# Reshaping a nanobody against a 5'-deoxynucleotidase

The starting design was a nanobody (VHH) modelled against helices and loops of a 5'-deoxynucleotidase from Hyphomicrobiales. All structures and binding outcomes described here were computed, not measured by experiment.

Target sequence: MKAELDKATIAGIFDFLRQSGDLKDTLRSGFTNAGAQESTAEHSWRLALLVIALEPYFDGLDTSRMLKMAILHDLGEAVTGDVPAIHQSGDPDIRRMAERDAVAMLSEFLPECVGETVKAIAAEYDAGESHEAAMMKGLDKLETIFQHATGENPPDFDYAFNLDYGAHWTRDDALLAKLRRYVDSLTRARMTVAEGSES

Starting nanobody: QVQLVESGGGLVQPGGSLRLSCAASGFTLSTAFSSWVRQAPGEGFEWVSSIYRDRTLYDGDSAKGRFTTSRDDAKNTLYLQMSNLQPEDTGVYYCATFWRERRGQGYFSWGQGTQVTVSS

Residues are numbered sequentially along each chain, not by an antibody scheme. The binder's CDR1 and CDR2 loops sat against target Val79 and the helix carrying Asp101 and Met105, while its framework covered target Ile94. CDR3 stretched from target Asp25 and Leu27 to the target loop running from Gly81 to Asp91.

## The CDR loops and the Asp101 helix

The first step was I51M/Y52S/G104N. Binder Ile51 had no steady target contact, Tyr52 rested on target Val79 and Met105, and Gly104 formed backbone hydrogen bonds with target Asp25 and Leu27. The variant ranked far worse, so the starting design remained the reference, meaning the best design so far. No reliable pose emerged, leaving the lost aromatic ring and the lost glycine flexibility as possible causes.

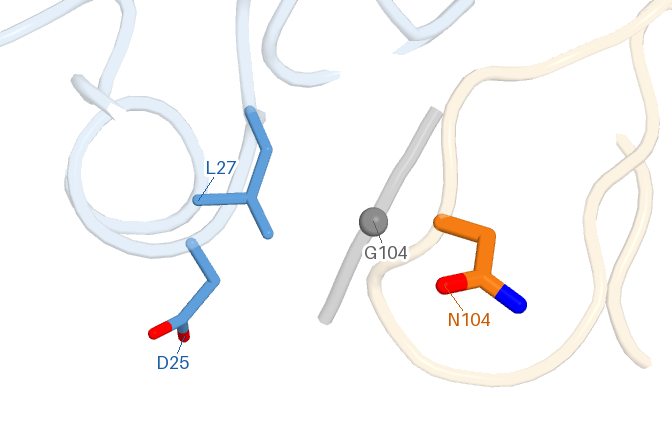
G104N beside target Asp25 and Leu27, with the old residue gray, the new one orange and the target blue. In every panel, a dashed line is a polar contact in that particular model; the text goes by what most predictions agree on, which may be fewer bonds.

Next came F33Y/Y52F/F108E. Binder Phe33 lay against target Val79, Asp101, Ala102 and Met105, sharing Val79 and Met105 with Tyr52. Binder Phe108 touched target Gly90, Ile94 and Arg95, and its backbone bonded to His87 and Ser89. This combination ranked better and became the reference. Tyr33 now hydrogen-bonded to target Asp101, which binder Trp47 released, Phe52 added target Ala102, and Glu108 formed a salt bridge with target Arg95. Giving charged target residues polar partners probably helped, though no replacement could be credited alone.

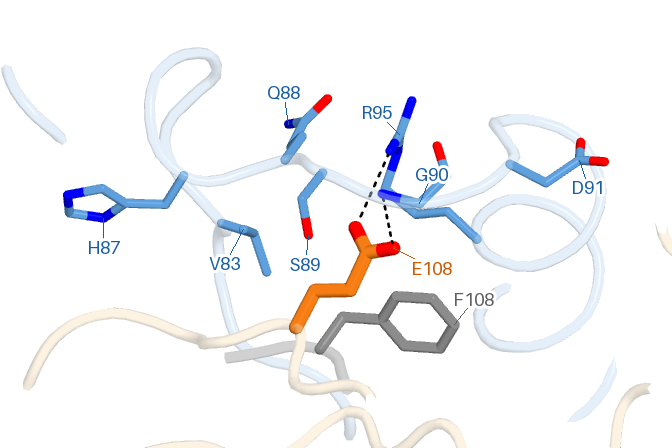
F108E with target Val83, Arg95 and the stretch from His87 to Asp91.

R55G/T56I/Y58T changed CDR2, where Arg55 and Thr56 had no lasting contacts and Tyr58 leaned on target Asp101. The result ranked better, and all three replacements were carried forward. Ile56 packed against target Met105, while Thr58 both touched and hydrogen-bonded to target Asp101. A hydrophobic group beside methionine and a short hydroxyl side chain beside aspartate were plausible matches, although removing Arg55 may also have mattered.

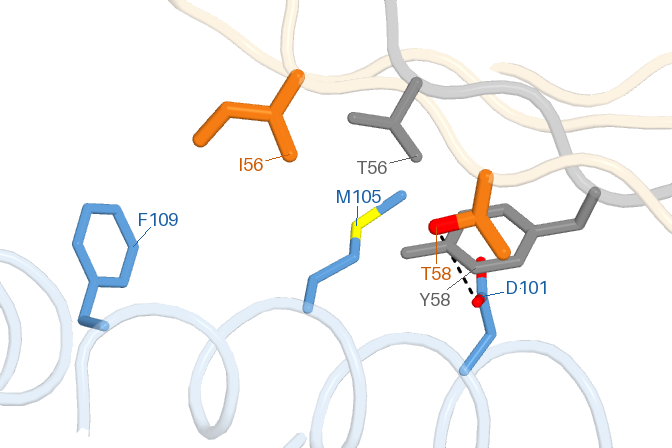
Y58T and T56I with target Asp101, Met105 and Phe109.

## The Asp25 patch and the CDR2 flank

R103Y replaced a binder arginine that made a salt bridge with target Asp25, lay along Asp25 and Leu27, and bonded to the Lys24 backbone. It ranked worse than the reference. Tyrosine kept only the packing on target Asp25, and neighbouring binder Gly104 lost its backbone bonds. Arginine's charge and reach seemed to hold this stretch of CDR3 in place.

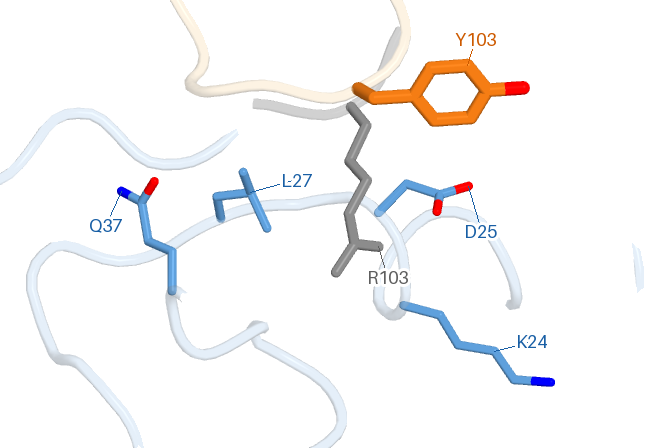
R103Y with target Lys24, Asp25, Leu27 and Gln37.

Before I56L/G106M/S109N, binder Ile56 touched target Met105, Gly106 paired backbones with target Asp82, and Ser109 had no regular partner. This step ranked far worse. The pose shifted: Leu56 met target Phe109, Met106 traded the backbone bond for contact with target Gly81, and binder Tyr33 lost target Asp101. Added bulk at 106 or altered branching at 56 may have displaced the binder.

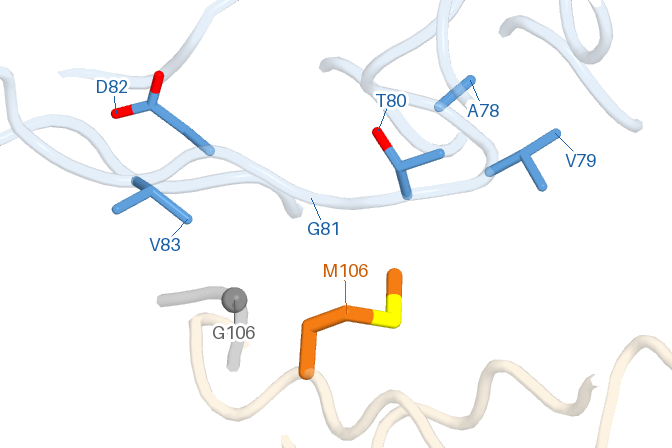
G106M with the target segment from Ala78 to Val83.

T58Q/G104L/Y107K altered the threonine bonded to target Asp101, the glycine bonded to target Asp25 and Leu27, and a tyrosine that only grazed target Val83. The design ranked far worse. Gln58 and Leu104 touched the same partners without the hydrogen bonds, and Lys107 stayed marginal. Simple contact apparently could not substitute for well-aligned polar bonds.

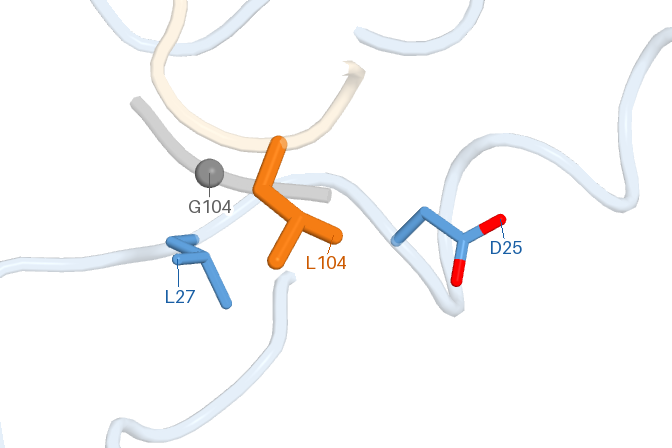
G104L with target Asp25 and Leu27.

The single replacement R53G removed a side chain that hydrogen-bonded to target Gln19 and formed a salt bridge with Asp22. It ranked about the same, and the reference kept Arg53. Glycine made no steady contact, so those interactions seemed to add little overall. Surface salt bridges often barely repay the cost of shedding water.

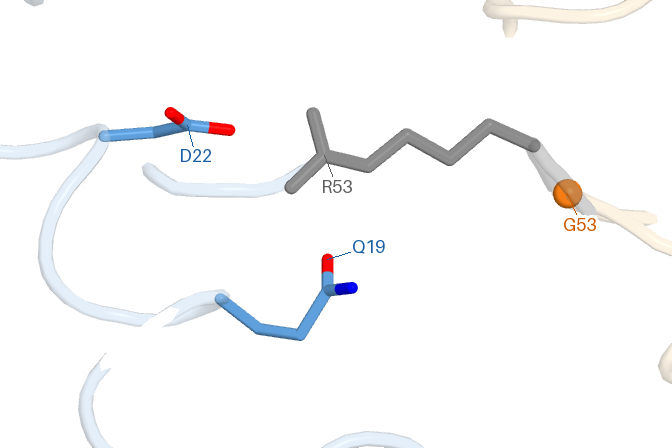
R53G with target Gln19 and Asp22.

## CDR3 around target Arg95

F98H/R103Q/E108K spanned CDR3. Binder Phe98 nestled against target Thr80, Arg95 and Ala98, and Arg103 held target Lys24, Asp25 and Leu27. Binder Glu108 paired with target Arg95, touched Val83 and bonded to the Gly90 backbone. The variant ranked far worse and could not be placed with confidence. Likely liabilities included a more polar ring at 98, a lost charge at 103 and a lysine near positive Arg95.

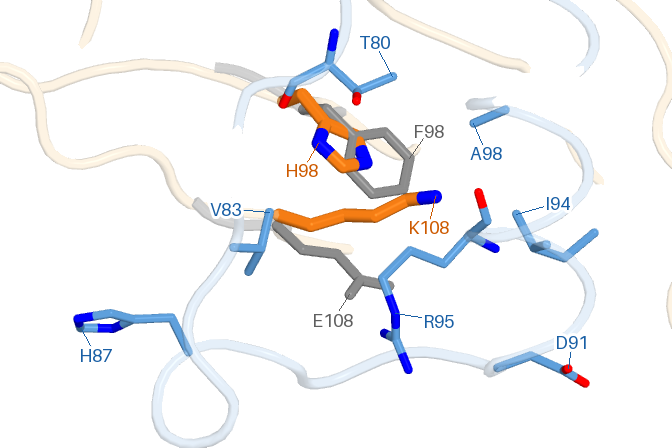
E108K and F98H laid onto the earlier design's pose, with target Thr80, Val83, Arg95 and Ala98.

The following step, F98N/G104H/E108Q, again changed the phenylalanine and glutamate beside target Arg95, now with the glycine bonded to target Asp25 and Leu27. It also ranked far worse. Without a dependable pose, the effects of losing aromatic packing, backbone freedom and charge could not be separated.

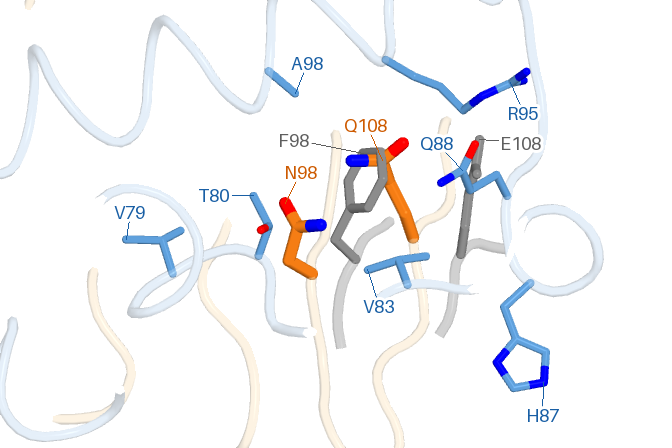
E108Q and F98N with target residues including Thr80, Val83, Arg95 and Ala98.

In L57T/G106A/E108F, the outgoing Leu57 had no stable contact, Gly106 bonded to target Asp82, and Glu108 engaged target Val83, Gly90 and Arg95. The ranking was essentially unchanged, and the reference stood. Ala106 touched target Gly81 in place of the backbone bond, while Phe108 spread across target Val83, Ile86, Asp91 and Ile94. Hydrophobic packing may have offset the missing salt bridge.

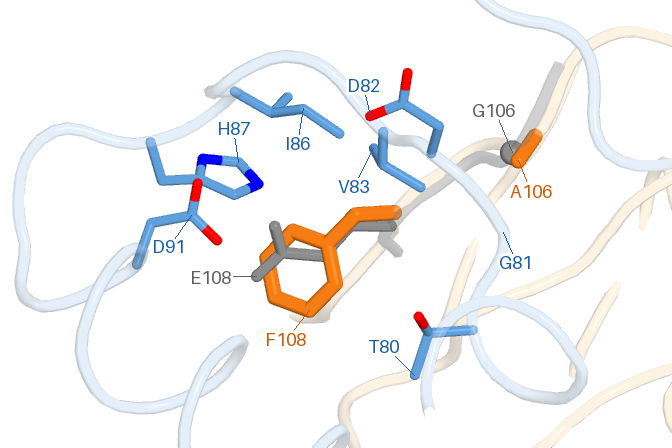
E108F and G106A with target Gly81, Asp82, Val83, Ile86 and Asp91.

## The Asp101 face and the Gly81 loop

Y33F/L57A/G106A removed the hydroxyl from Tyr33, which bonded to target Asp101 and also touched Val79, Ala98 and Met105. It shortened the noncontacting Leu57 and added a methyl to Gly106, the partner of target Asp82. Together these ranked far worse. Phe33 retained only target Val79 and Ala98, and Ala106 lay against target Gly81 to Val83 without its backbone bond. Since G106A had been tolerated in the previous combination, suspicion fell on the hydroxyl, though Ala57 could have contributed.

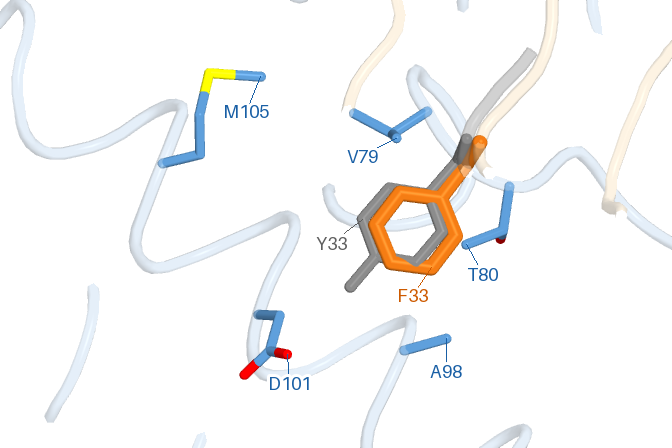
Y33F with target Val79, Thr80, Ala98, Asp101 and Met105.

F52Y/T58F/F98D involved Phe52 on target Val79 and Met105, Thr58 on target Asp101, and Phe98 on target Thr80, Arg95 and Ala98. This set ranked far worse, with no trustworthy pose. Tyr52 had been accommodated in the starting design, so a charge in Phe98's packed site or the loss of Thr58's hydroxyl seemed likelier causes.

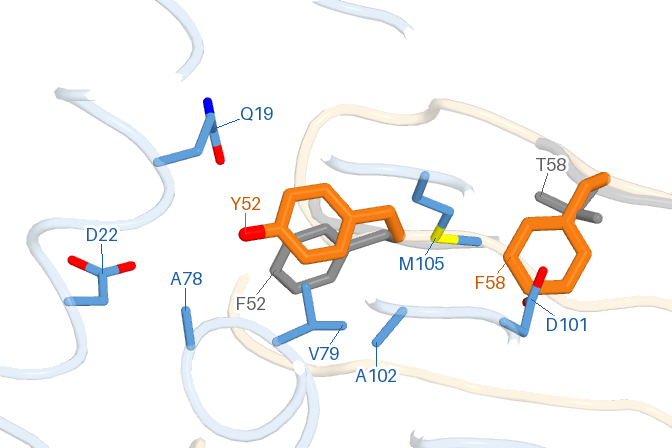
F52Y and T58F laid onto the earlier design's pose, with target Val79, Asp101, Ala102 and Met105.

T58I alone exchanged the threonine bonded to target Asp101 for a similarly branched but nonpolar residue. The replacement ranked worse. Ile58 contacted target Met105 instead, and binder Tyr33 lost its own contact with that methionine. This supported the idea that position 58 benefited from hydrogen bonding to the aspartate.

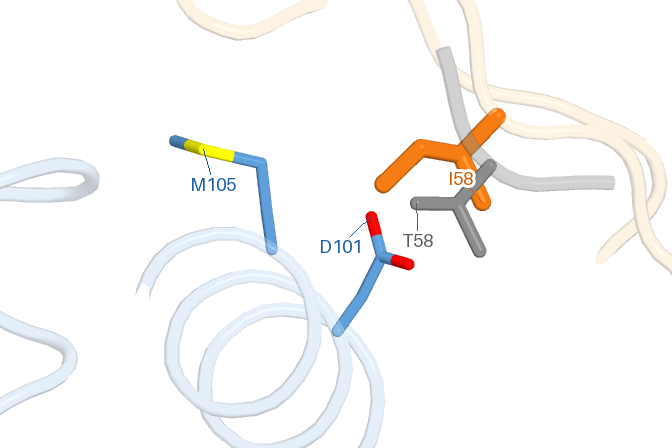
T58I with target Asp101 and Met105.

G104I/G106R/E108Y replaced the glycines whose backbones paired with target Asp25, Leu27 and Asp82, along with the glutamate facing target Arg95. It ranked far worse, and the complex had no convincing arrangement. Large side chains may have crowded places where the two backbones had approached closely.

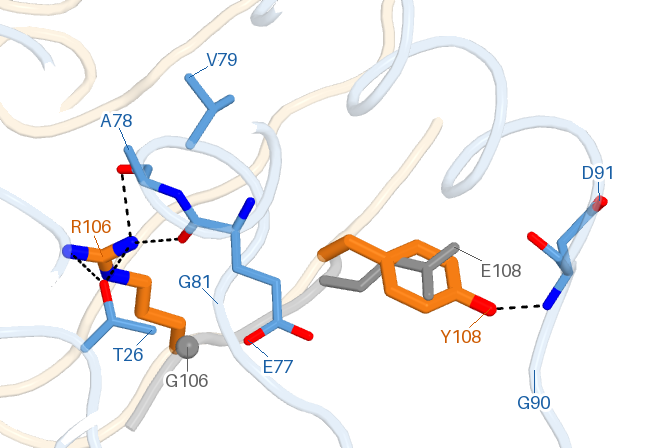
G106R and E108Y with target residues including Thr26, Glu77, Gly81 and Asp91.

Then came S50G/T58I/R100S. Binder Ser50 brushed target Asp101 and Thr58 bonded to it, while Arg100 bonded to target Thr26 and the Asp22 backbone and touched Gly81. The variant ranked far worse. Ser100 had no steady contact, Gly50 skimmed target Met105, and Ile58 met Met105 and the target's own Glu108. The drop exceeded that of T58I alone, suggesting an extra cost from losing Arg100, possibly compounded by S50G.

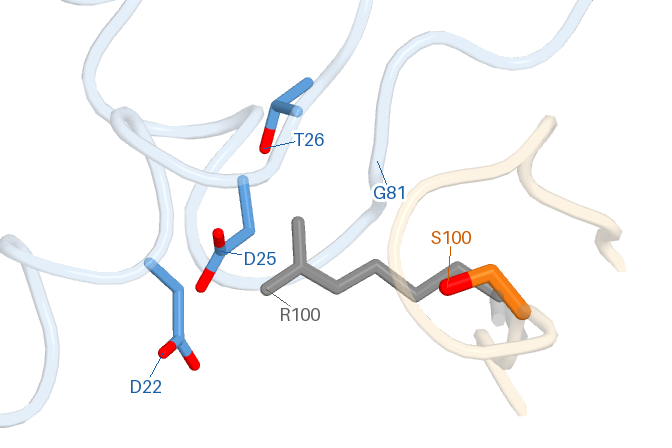
R100S with target Asp22, Asp25, Thr26 and Gly81.

L57I moved the branch point of a CDR2 side chain that had no persistent target contact. It ranked better and became the reference. Ile57 made no steady contact either. Elsewhere, binder Phe52 gained target Asp101 and Ala102, Tyr33 lost target Met105, and Arg53 lost target Gln19. These contacts did not clearly explain the gain, which may have come from a subtle change in loop shape.

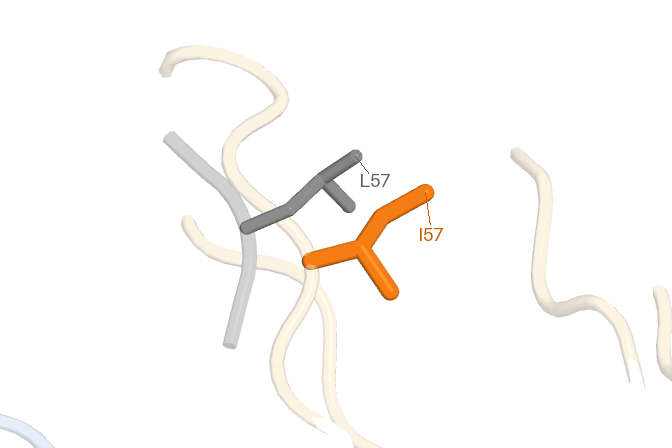
L57I, with no target residue close enough to be drawn.

Y33F/R103Y/G106D changed the tyrosine bonded to target Asp101, the arginine paired with target Asp25, and the glycine bonded to target Asp82. Against the new reference, it ranked far worse. In a shifted pose, Phe33 lost target Asp101 and Tyr103 scarcely reached target Leu27. Asp106 bonded to target Asp82 and His87, but this apparently could not compensate for the losses elsewhere.

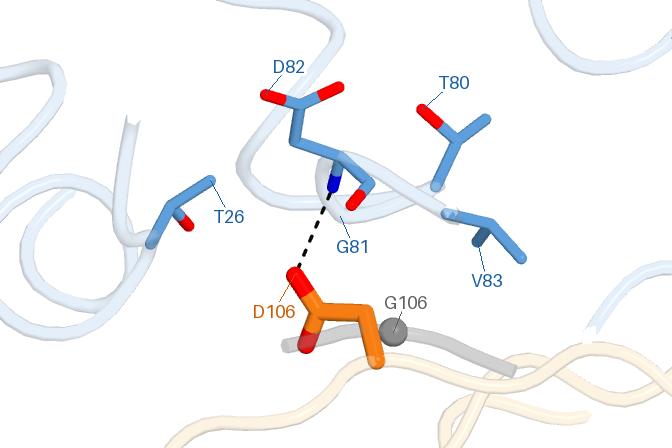
G106D with target Thr26 and the segment from Thr80 to Val83.

## The whole interface

The best design carried F33Y/Y52F/R55G/T56I/L57I/Y58T/F108E. It ranked far better than the start, and its interface was predicted with confidence.

Final nanobody: QVQLVESGGGLVQPGGSLRLSCAASGFTLSTAYSSWVRQAPGEGFEWVSSIFRDGIITDGDSAKGRFTTSRDDAKNTLYLQMSNLQPEDTGVYYCATFWRERRGQGYESWGQGTQVTVSS

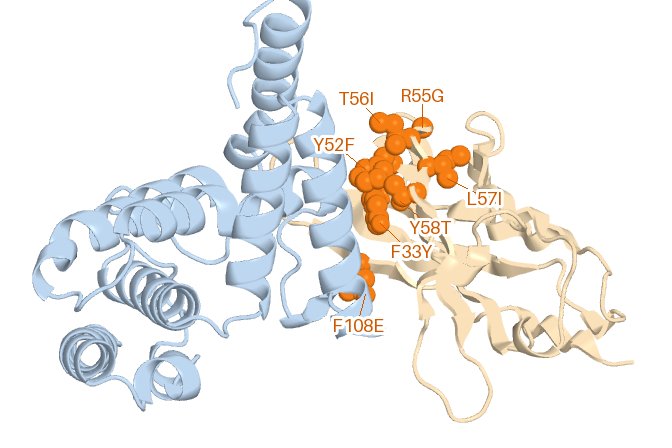
The final complex, with the target pale blue, the binder pale orange and side chains that differ from the start as orange spheres.

The predictions favored a binder that offered target Asp101 hydroxyl groups from Tyr33 and Thr58, with hydrophobic Phe52 and Ile56 covering the target's Val79 and Met105 patch. Isoleucine was preferred to leucine at binder position 57, apparently indirectly. In CDR3, they favored Arg103 at target Asp25 and, on evidence from combined replacements, Arg100 near target Asp22, aromatic Phe98 and a glycine at 104 for backbone pairing. Binder position 108 accommodated glutamate facing target Arg95 or a packing phenylalanine, while Arg53 appeared dispensable. The framework contacts around target Ile94 were never varied directly.

For predicted affinity, the changes to avoid were removing the hydroxyls facing target Asp101, replacing binder Arg100 or Arg103, making position 98 polar, and adding bulk at 104 or more than a methyl at 106. Single replacements supported these warnings only at 58 and 103; the others were inferred from combinations.